# Reworking an antibody Fv against an Enterobacteriaceae transcriptional regulator

The surface this Fv covered combined a partly hydrophobic helix face, a glycine-rich turn, neighboring strand edges and a loop arginine. It belongs to a DNA-binding transcriptional regulator from Enterobacteriaceae.

Target sequence: MQLIGHNSYEQIRATLLSMIDWNEELRSRIGVMNYIHQRTRISRSVVAEVLAALRKGGYIEMNKGKLVAINRLPSEY

Starting Fv: VH: EVKLLESGGGLVQPGGSLKLSCAASGFTFSNSAMNWVRQAPGKGLEWIGEIFRGNDRTNYTPSLKDKFIISRDNAKNTLYLQMIKVRSEDTALYYCVRSKNYYYPFGSWGQGTLVTVSA VL: QAVVTQESALTTSPGETVTLTCRSSTGAVSKGQDANWVQEKPDHLFTGLIGGTSKRVPGVPARFSGSLIGDKAALTITGAQTEDEAIYFCALDYGKHWVFGGGTKLTVL

Co-folded model of the target and the binder:
Amino acid sequence: MQLIGHNSYEQIRATLLSMIDWNEELRSRIGVMNYIHQRTRISRSVVAEVLAALRKGGYIEMNKGKLVAINRLPSEY
Amino acid sequence: EVKLLESGGGLVQPGGSLKLSCAASGFTFSNSAMNWVRQAPGKGLEWIGEIFRGNDRTNYTPSLKDKFIISRDNAKNTLYLQMIKVRSEDTALYYCVRSKNYYYPFGSWGQGTLVTVSA
Amino acid sequence: QAVVTQESALTTSPGETVTLTCRSSTGAVSKGQDANWVQEKPDHLFTGLIGGTSKRVPGVPARFSGSLIGDKAALTITGAQTEDEAIYFCALDYGKHWVFGGGTKLTVL
């Protein structure tokens, strides 16, 4: 069973969207994986898997672990 | 000041093809996702598709997927719409639309280029 | 194919509050559909007003606000002005494509 389910992805997605509201300076200083882990308490391995899939799909851009941009965020994983 | 100038419209016969261009200025073109939207005479708006920033992935309205190809040339600050085997219902004003960011996909609009499909 | 439905026409007066709605054929509009509102003035002059359901495009007057009301997205103009006479389109995101509504013609008398 895939435990990267509906609820975990929704929390990661919501956290990413909250980060895009930040000014660019703050976004450039905060590691995305660490912030999502701290906010959601979802394991680092699950967060990393989701972020890698979103980057591969072109949905998000990251640079040196920081969030640069969001093109789209799928509603489901 | 953001400026978007569509061109390449005109009269075309059914079954023909046409490639529209949109010259962009006043912003970093490569940092914006872009859209094409059309408006048939006396009708509302129809979203055609988009092209992402950073990777050129595209999405289309499903019923239009095989009729259009969206592409971009970031070195020329230009967005393109290739129209394939046009029909009379493709007669419309075609708008180039700039996404400012995730929340504002329809922030800046060009004035449109008219495509007329007639036998 | 999802259909997005708006009132075809509404009439208001200067100073009044008016609410335009945007309904999805697939069910209740969710915040994640990122409702957008676009204003069209003559001749084909389009201006984005609202994105992300409730986020006002910078420079848009504060009298424009976006929200969810019941099952619909809504654009509220608090204290309508004569220059607000226009056609208003909403767009909803269905994951990989946007669908525009048919537009609401707002008359301000």

All structures and binding effects here came from evaluating computer models, and none was measured. Numbering is sequential along each chain.

## 1. Heavy-chain Y103T and light-chain K96R

Y103 lay against target I20 and D21 and hydrogen-bonded to the L17 backbone, while K96 grazed target R72. Predicted affinity was lower than for the starting Fv. T103 made no lasting contact, probably being too short to reach the helix, and R96 stayed peripheral.

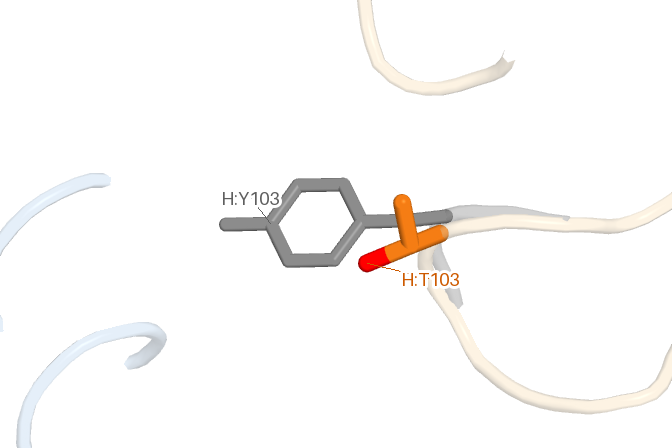
Heavy-chain Y103T, with the old side chain gray and the new one orange; target residues, blue in these close-ups, are too distant to appear. Throughout, dashed lines are the polar contacts of just the one model drawn; only those that persist from model to model count as bonds in the text.

## 2. Heavy-chain R53L and N55L

R53 formed a salt bridge with target E61 and contacted A69 and N71; N55 hydrogen-bonded to the target's G58 backbone. The pair was predicted to be strongly deleterious, and no reliable binding mode emerged. Leucine side chains can supply neither charge nor hydrogen bonds, a plausible mismatch with this polar edge.

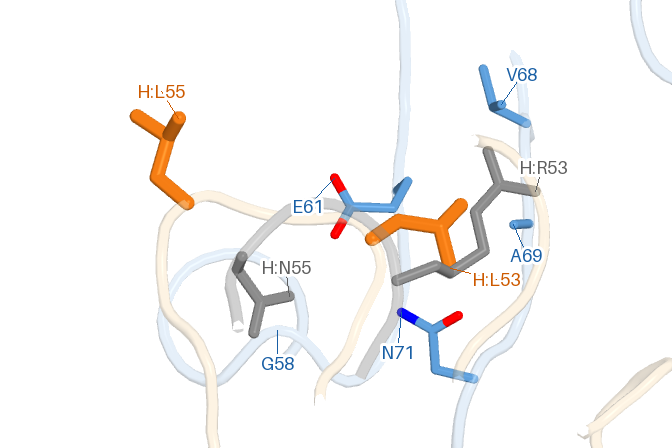
Heavy-chain R53L and N55L near target G58, E61 and N71.

## 3. Heavy-chain F52Y and light-chain D93Q

F52 rested on target G58, N71 and R72, and D93 paired with that arginine's charge. This design scored below the starting Fv. Q93 hydrogen-bonded to target R72 and the L73 backbone. Y52 traded target G58 for Y59, and heavy-chain R53 lost two contacts, so the added hydroxyl may have disturbed the loop's fit.

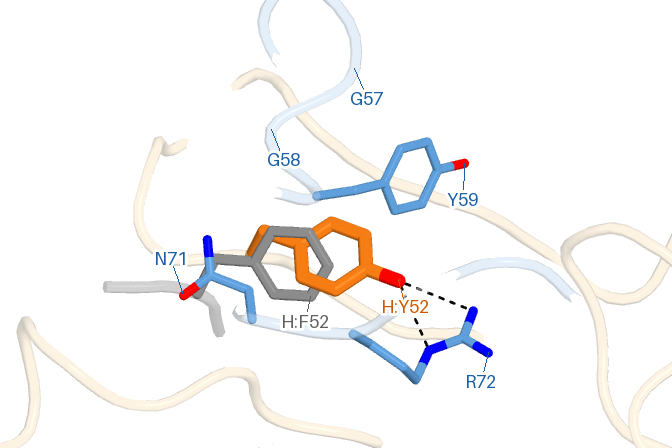
Heavy-chain F52Y among target G58, Y59, N71 and R72.

## 4. Heavy-chain F52M and Y102W

Both rings leaned on target R72, with F52 also covering G58 and N71, and Y102 covering L17 and I70. Predicted affinity was much lower, and the model could not place the Fv dependably. Either methionine's flexibility or tryptophan's bulk could have spoiled the packing.

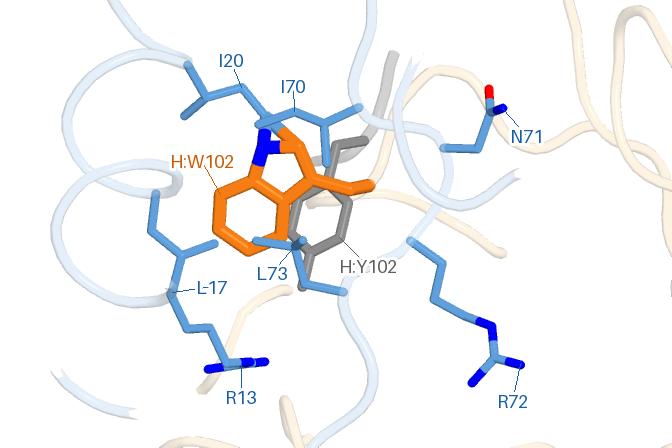
Heavy-chain Y102W with target L17, I20, I70 and R72.

## 5. Heavy-chain G54A and light-chain H97R

G54 only skirted target E61, as H97 did target R72. The substitutions were expected to hurt. Neither new residue gained a firm contact, and the salt bridge from light-chain K55 to target D21 disappeared. The cause was unclear, though alanine may have restricted a turn that needed glycine.

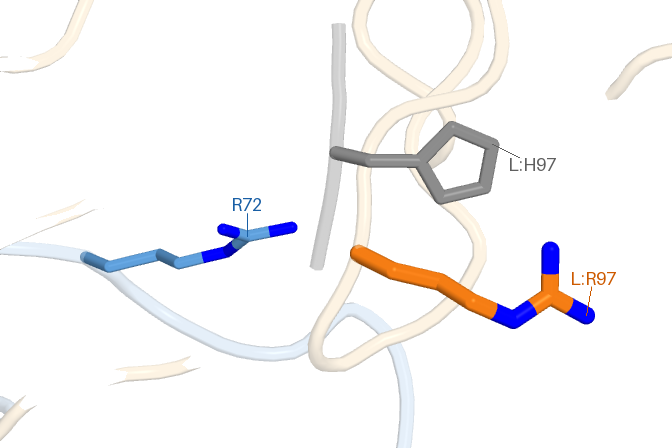
Light-chain H97R beside target R72.

## 6. Heavy-chain F52M and light-chain H97Y

F52 sat against target G58, N71 and R72, whereas H97 hardly reached R72. The design scored far below the starting Fv and had no trustworthy pose. A second such result with F52M cast suspicion on losing the ring, although that substitution was never tested alone.

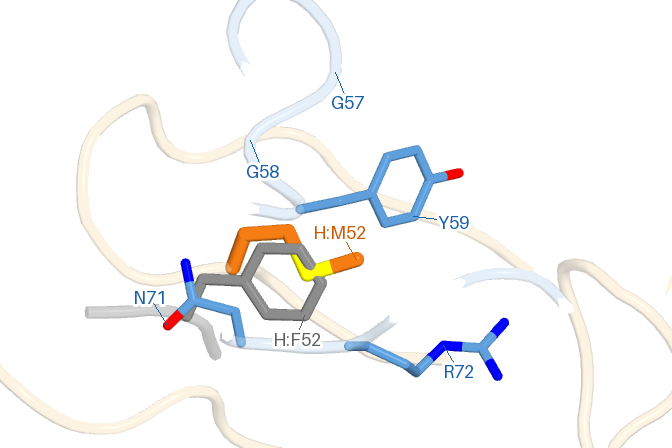
Heavy-chain F52M near target G58, N71 and R72.

## 7. Heavy-chain F52E and Y102L

These substitutions removed both rings flanking target R72, along with Y102's aromatic cover for target L17 and I70. Predicted affinity was sharply lower, with the complex left uncertain. Glutamate could in principle pair with arginine, but burying a charge where a ring had been was probably costly.

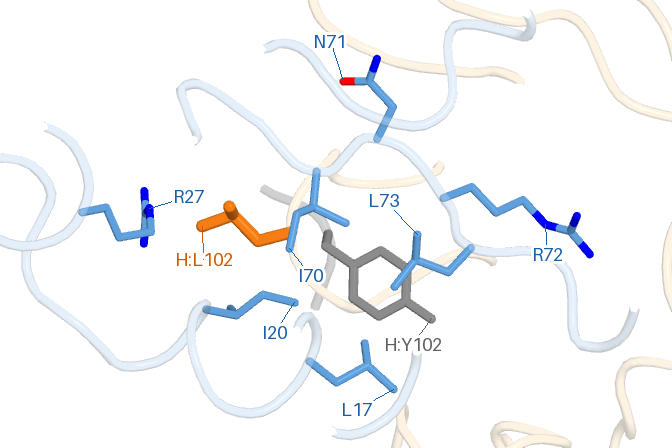
Heavy-chain Y102L with target L17, I70 and R72.

## 8. Light-chain G32S and D93Q

G32 just brushed target R13, and D93 held its salt bridge to target R72. The combination was predicted to be beneficial and became the best design so far.

S32 contacted target R13 and S75, with hydrogen bonds to both. Q93 kept a hydrogen bond to target R72 while reaching L73, P74 and S75. A broader grip on this loop apparently outweighed the lost charge pair. D93Q had also appeared in design 3, so its companion substitution evidently mattered.

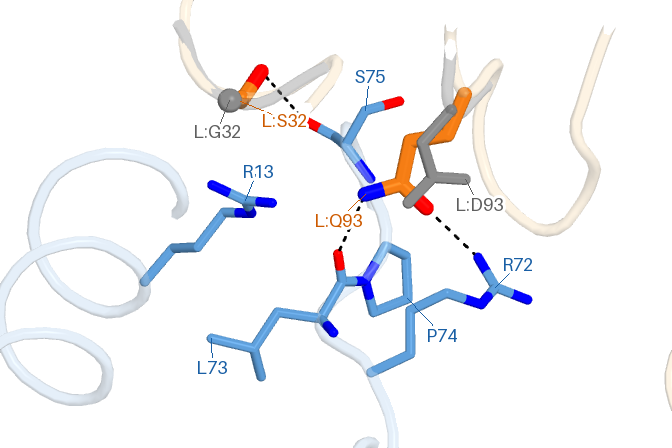
Light-chain G32S and D93Q with target R13, R72, L73, P74 and S75.

## 9. Heavy-chain A33S and light-chain K96H

A33 sat at the fringe of target N71. K96 now lay against target Y59, and a backbone hydrogen bond linked it to R72. Predicted affinity was higher again, and both substitutions were carried forward.

S33 remained marginal. H96 kept those contacts, hydrogen-bonded to target Y59 and nestled against P74 and Y77. A compact polar ring likely suited this cluster of rings better than a flexible lysine, making K96H the more plausible contributor.

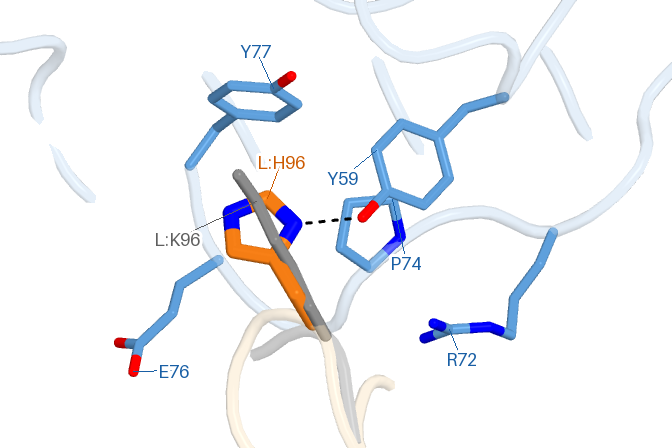
Light-chain K96H among target Y59, P74 and Y77.

## 10. Heavy-chain N55L and R57N

N55 hydrogen-bonded to target G58 and E61; R57 bonded to the target's K56 backbone and lay over G57 and G58. The pair was predicted to be neutral and was not kept. L55 lost contact, while N57 still covered the glycines. These hydrogen bonds thus seemed dispensable, which pointed to R53L as the likelier problem in design 2.

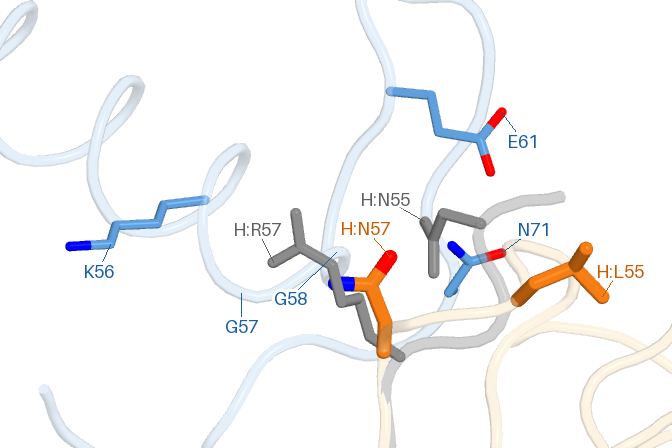
Heavy-chain N55L and R57N near target K56, G57, G58 and E61.

## 11. Heavy-chain F52I and Y103R

F52 by now spanned target G58, Y59, N71 and R72, and Y103 hydrogen-bonded to target D21. The result scored below design 9. R103 formed a salt bridge with that aspartate, but I52 reached only target Y59 and R72. The new charge pair perhaps could not offset the smaller packing surface.

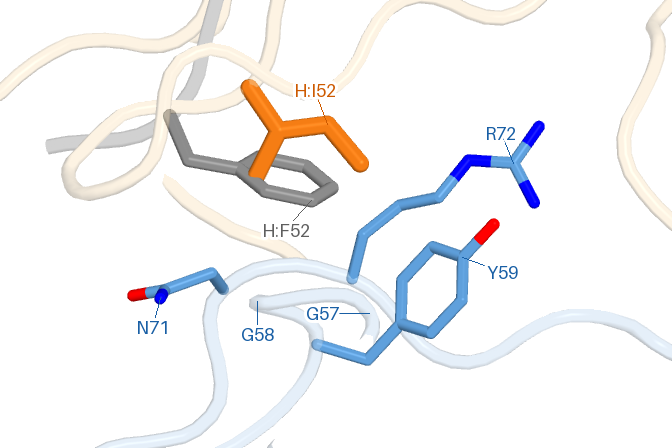
Heavy-chain F52I with target G58, Y59, N71 and R72.

## 12. Heavy-chain F52Y and R53F

F52 covered the same four target residues, while R53 linked target E61 and N71. This pair was expected to hurt badly. Y52 preserved the ring's contacts, but F53 merely rested on target N71. Losing the salt bridge and hydrogen bond was the most apparent explanation.

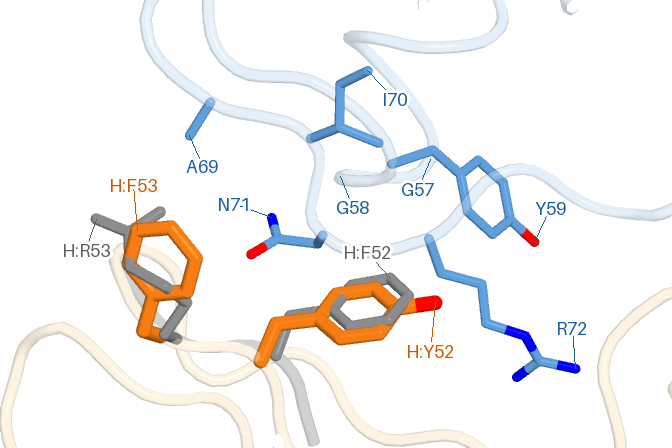
Heavy-chain F52Y and R53F near target Y59, A69, N71 and R72.

## 13. Heavy-chain Y102R and light-chain G95D

Y102 filled the target's L17, I20 and I70 patch and hydrogen-bonded to D21. G95 made backbone hydrogen bonds with target S75. Predicted affinity was far lower than for design 9. R102 lost target L17 and D21, and D95 kept only one bond to target S75. Charge probably suited the hydrophobic patch poorly, and aspartate may have hindered the close backbone approach.

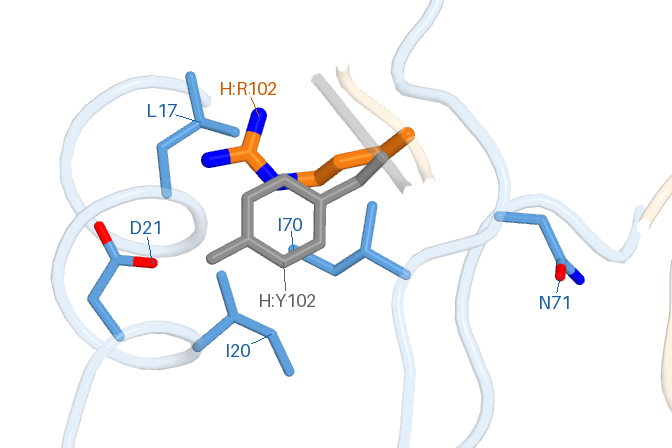
Heavy-chain Y102R with target L17, I20, D21 and I70.

## 14. Heavy-chain R53Q and G54W

R53 engaged target E61 and N71, while G54 scarcely met E61. The substitutions were predicted to be deleterious. Q53 hydrogen-bonded to target N71, and W54 spread over target E61, V68 and A69. That extra surface seemingly did not repay the loss of arginine's charge or glycine's flexibility.

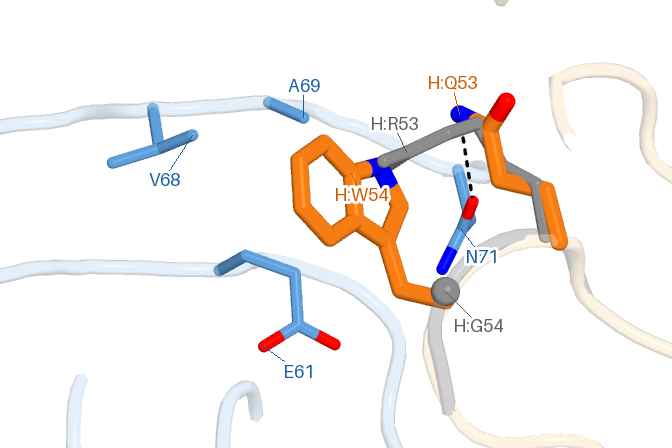
Heavy-chain R53Q and G54W with target E61, V68, A69 and N71.

## 15. Light-chain S32L and Y94I

S32 bridged target R13 and S75, and Y94 had only a glancing contact with target S75. This design scored above design 9 and replaced it as the best design so far.

L32 extended across target H6, Y9, E10, R13 and S75, while I94 stayed peripheral. Heavy-chain Y102 also picked up target R13, R72 and L73. Leucine's wider coverage of the helix was the likely benefit, although the two substitutions were not separated.

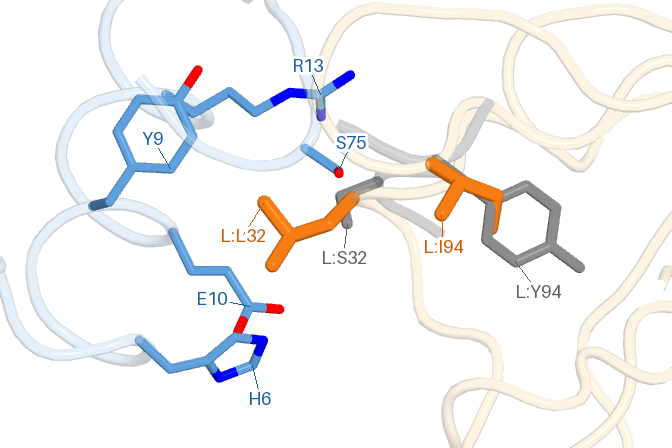
Light-chain S32L and Y94I with target H6, Y9, E10, R13 and S75.

## 16. Heavy-chain F52W and N55L

F52 contacted target G58, Y59, N71 and R72; N55 hydrogen-bonded to target G58 and E61. Predicted affinity was much lower than for design 15. L55 disengaged, and both W52 and light-chain W98 lost target R72. Because N55L had been tolerated in design 10, an oversized tryptophan was the likelier cause.

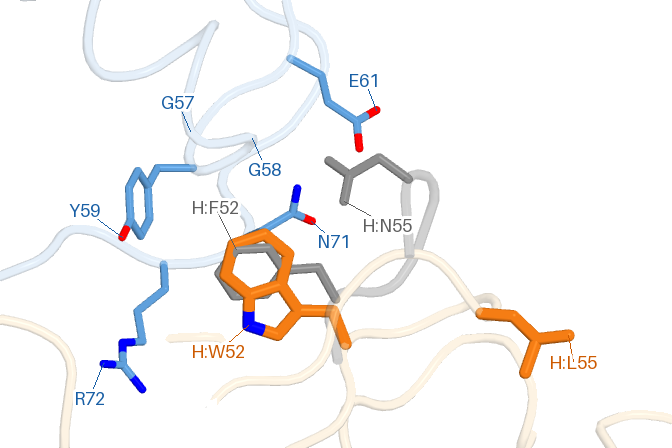
Heavy-chain F52W and N55L near target G58, Y59, E61 and R72.

## What the predictions favor

Design 15 was the best overall, with a confidently modelled interface and much higher predicted affinity than the starting Fv. It carried heavy-chain A33S and light-chain G32L, D93Q, Y94I and K96H.

Final Fv: VH: EVKLLESGGGLVQPGGSLKLSCAASGFTFSNSSMNWVRQAPGKGLEWIGEIFRGNDRTNYTPSLKDKFIISRDNAKNTLYLQMIKVRSEDTALYYCVRSKNYYYPFGSWGQGTLVTVSA VL: QAVVTQESALTTSPGETVTLTCRSSTGAVSKLQDANWVQEKPDHLFTGLIGGTSKRVPGVPARFSGSLIGDKAALTITGAQTEDEAIYFCALQIGHHWVFGGGTKLTVL

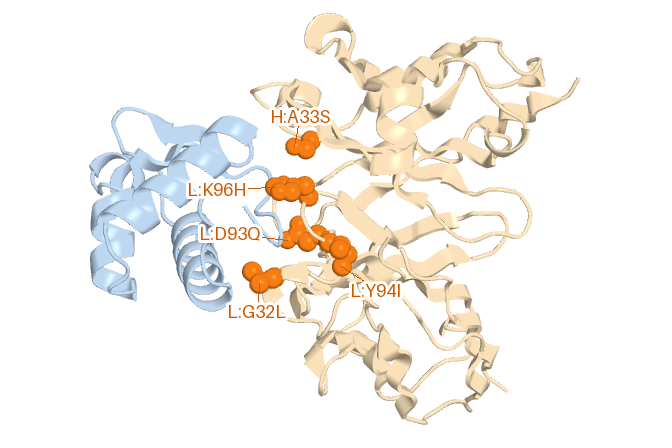
The final complex, with the target pale blue, the binder pale orange and the substituted side chains as orange spheres.

The models favored enclosing target R72 with an acid, heavy-chain E50, and the rings of heavy-chain F52 and Y102 and light-chain W98. Y102 also covered the target's hydrophobic L17, I20 and I70. Every design replacing F52, Y102 or the nearby R53 scored lower, though always with a second substitution present.

The apparent gains lay in the light chain: a hydrophobic side chain at 32 against the target's first helix, a neutral hydrogen-bonding one at 93 along the target's R72 loop, and a polar ring at 96 among target Y59, P74 and Y77.

The predictions argued against resizing heavy-chain F52, putting charge at heavy-chain 102, making heavy-chain 53 hydrophobic or, more tentatively, replacing the glycines at heavy-chain 54 and light-chain 95.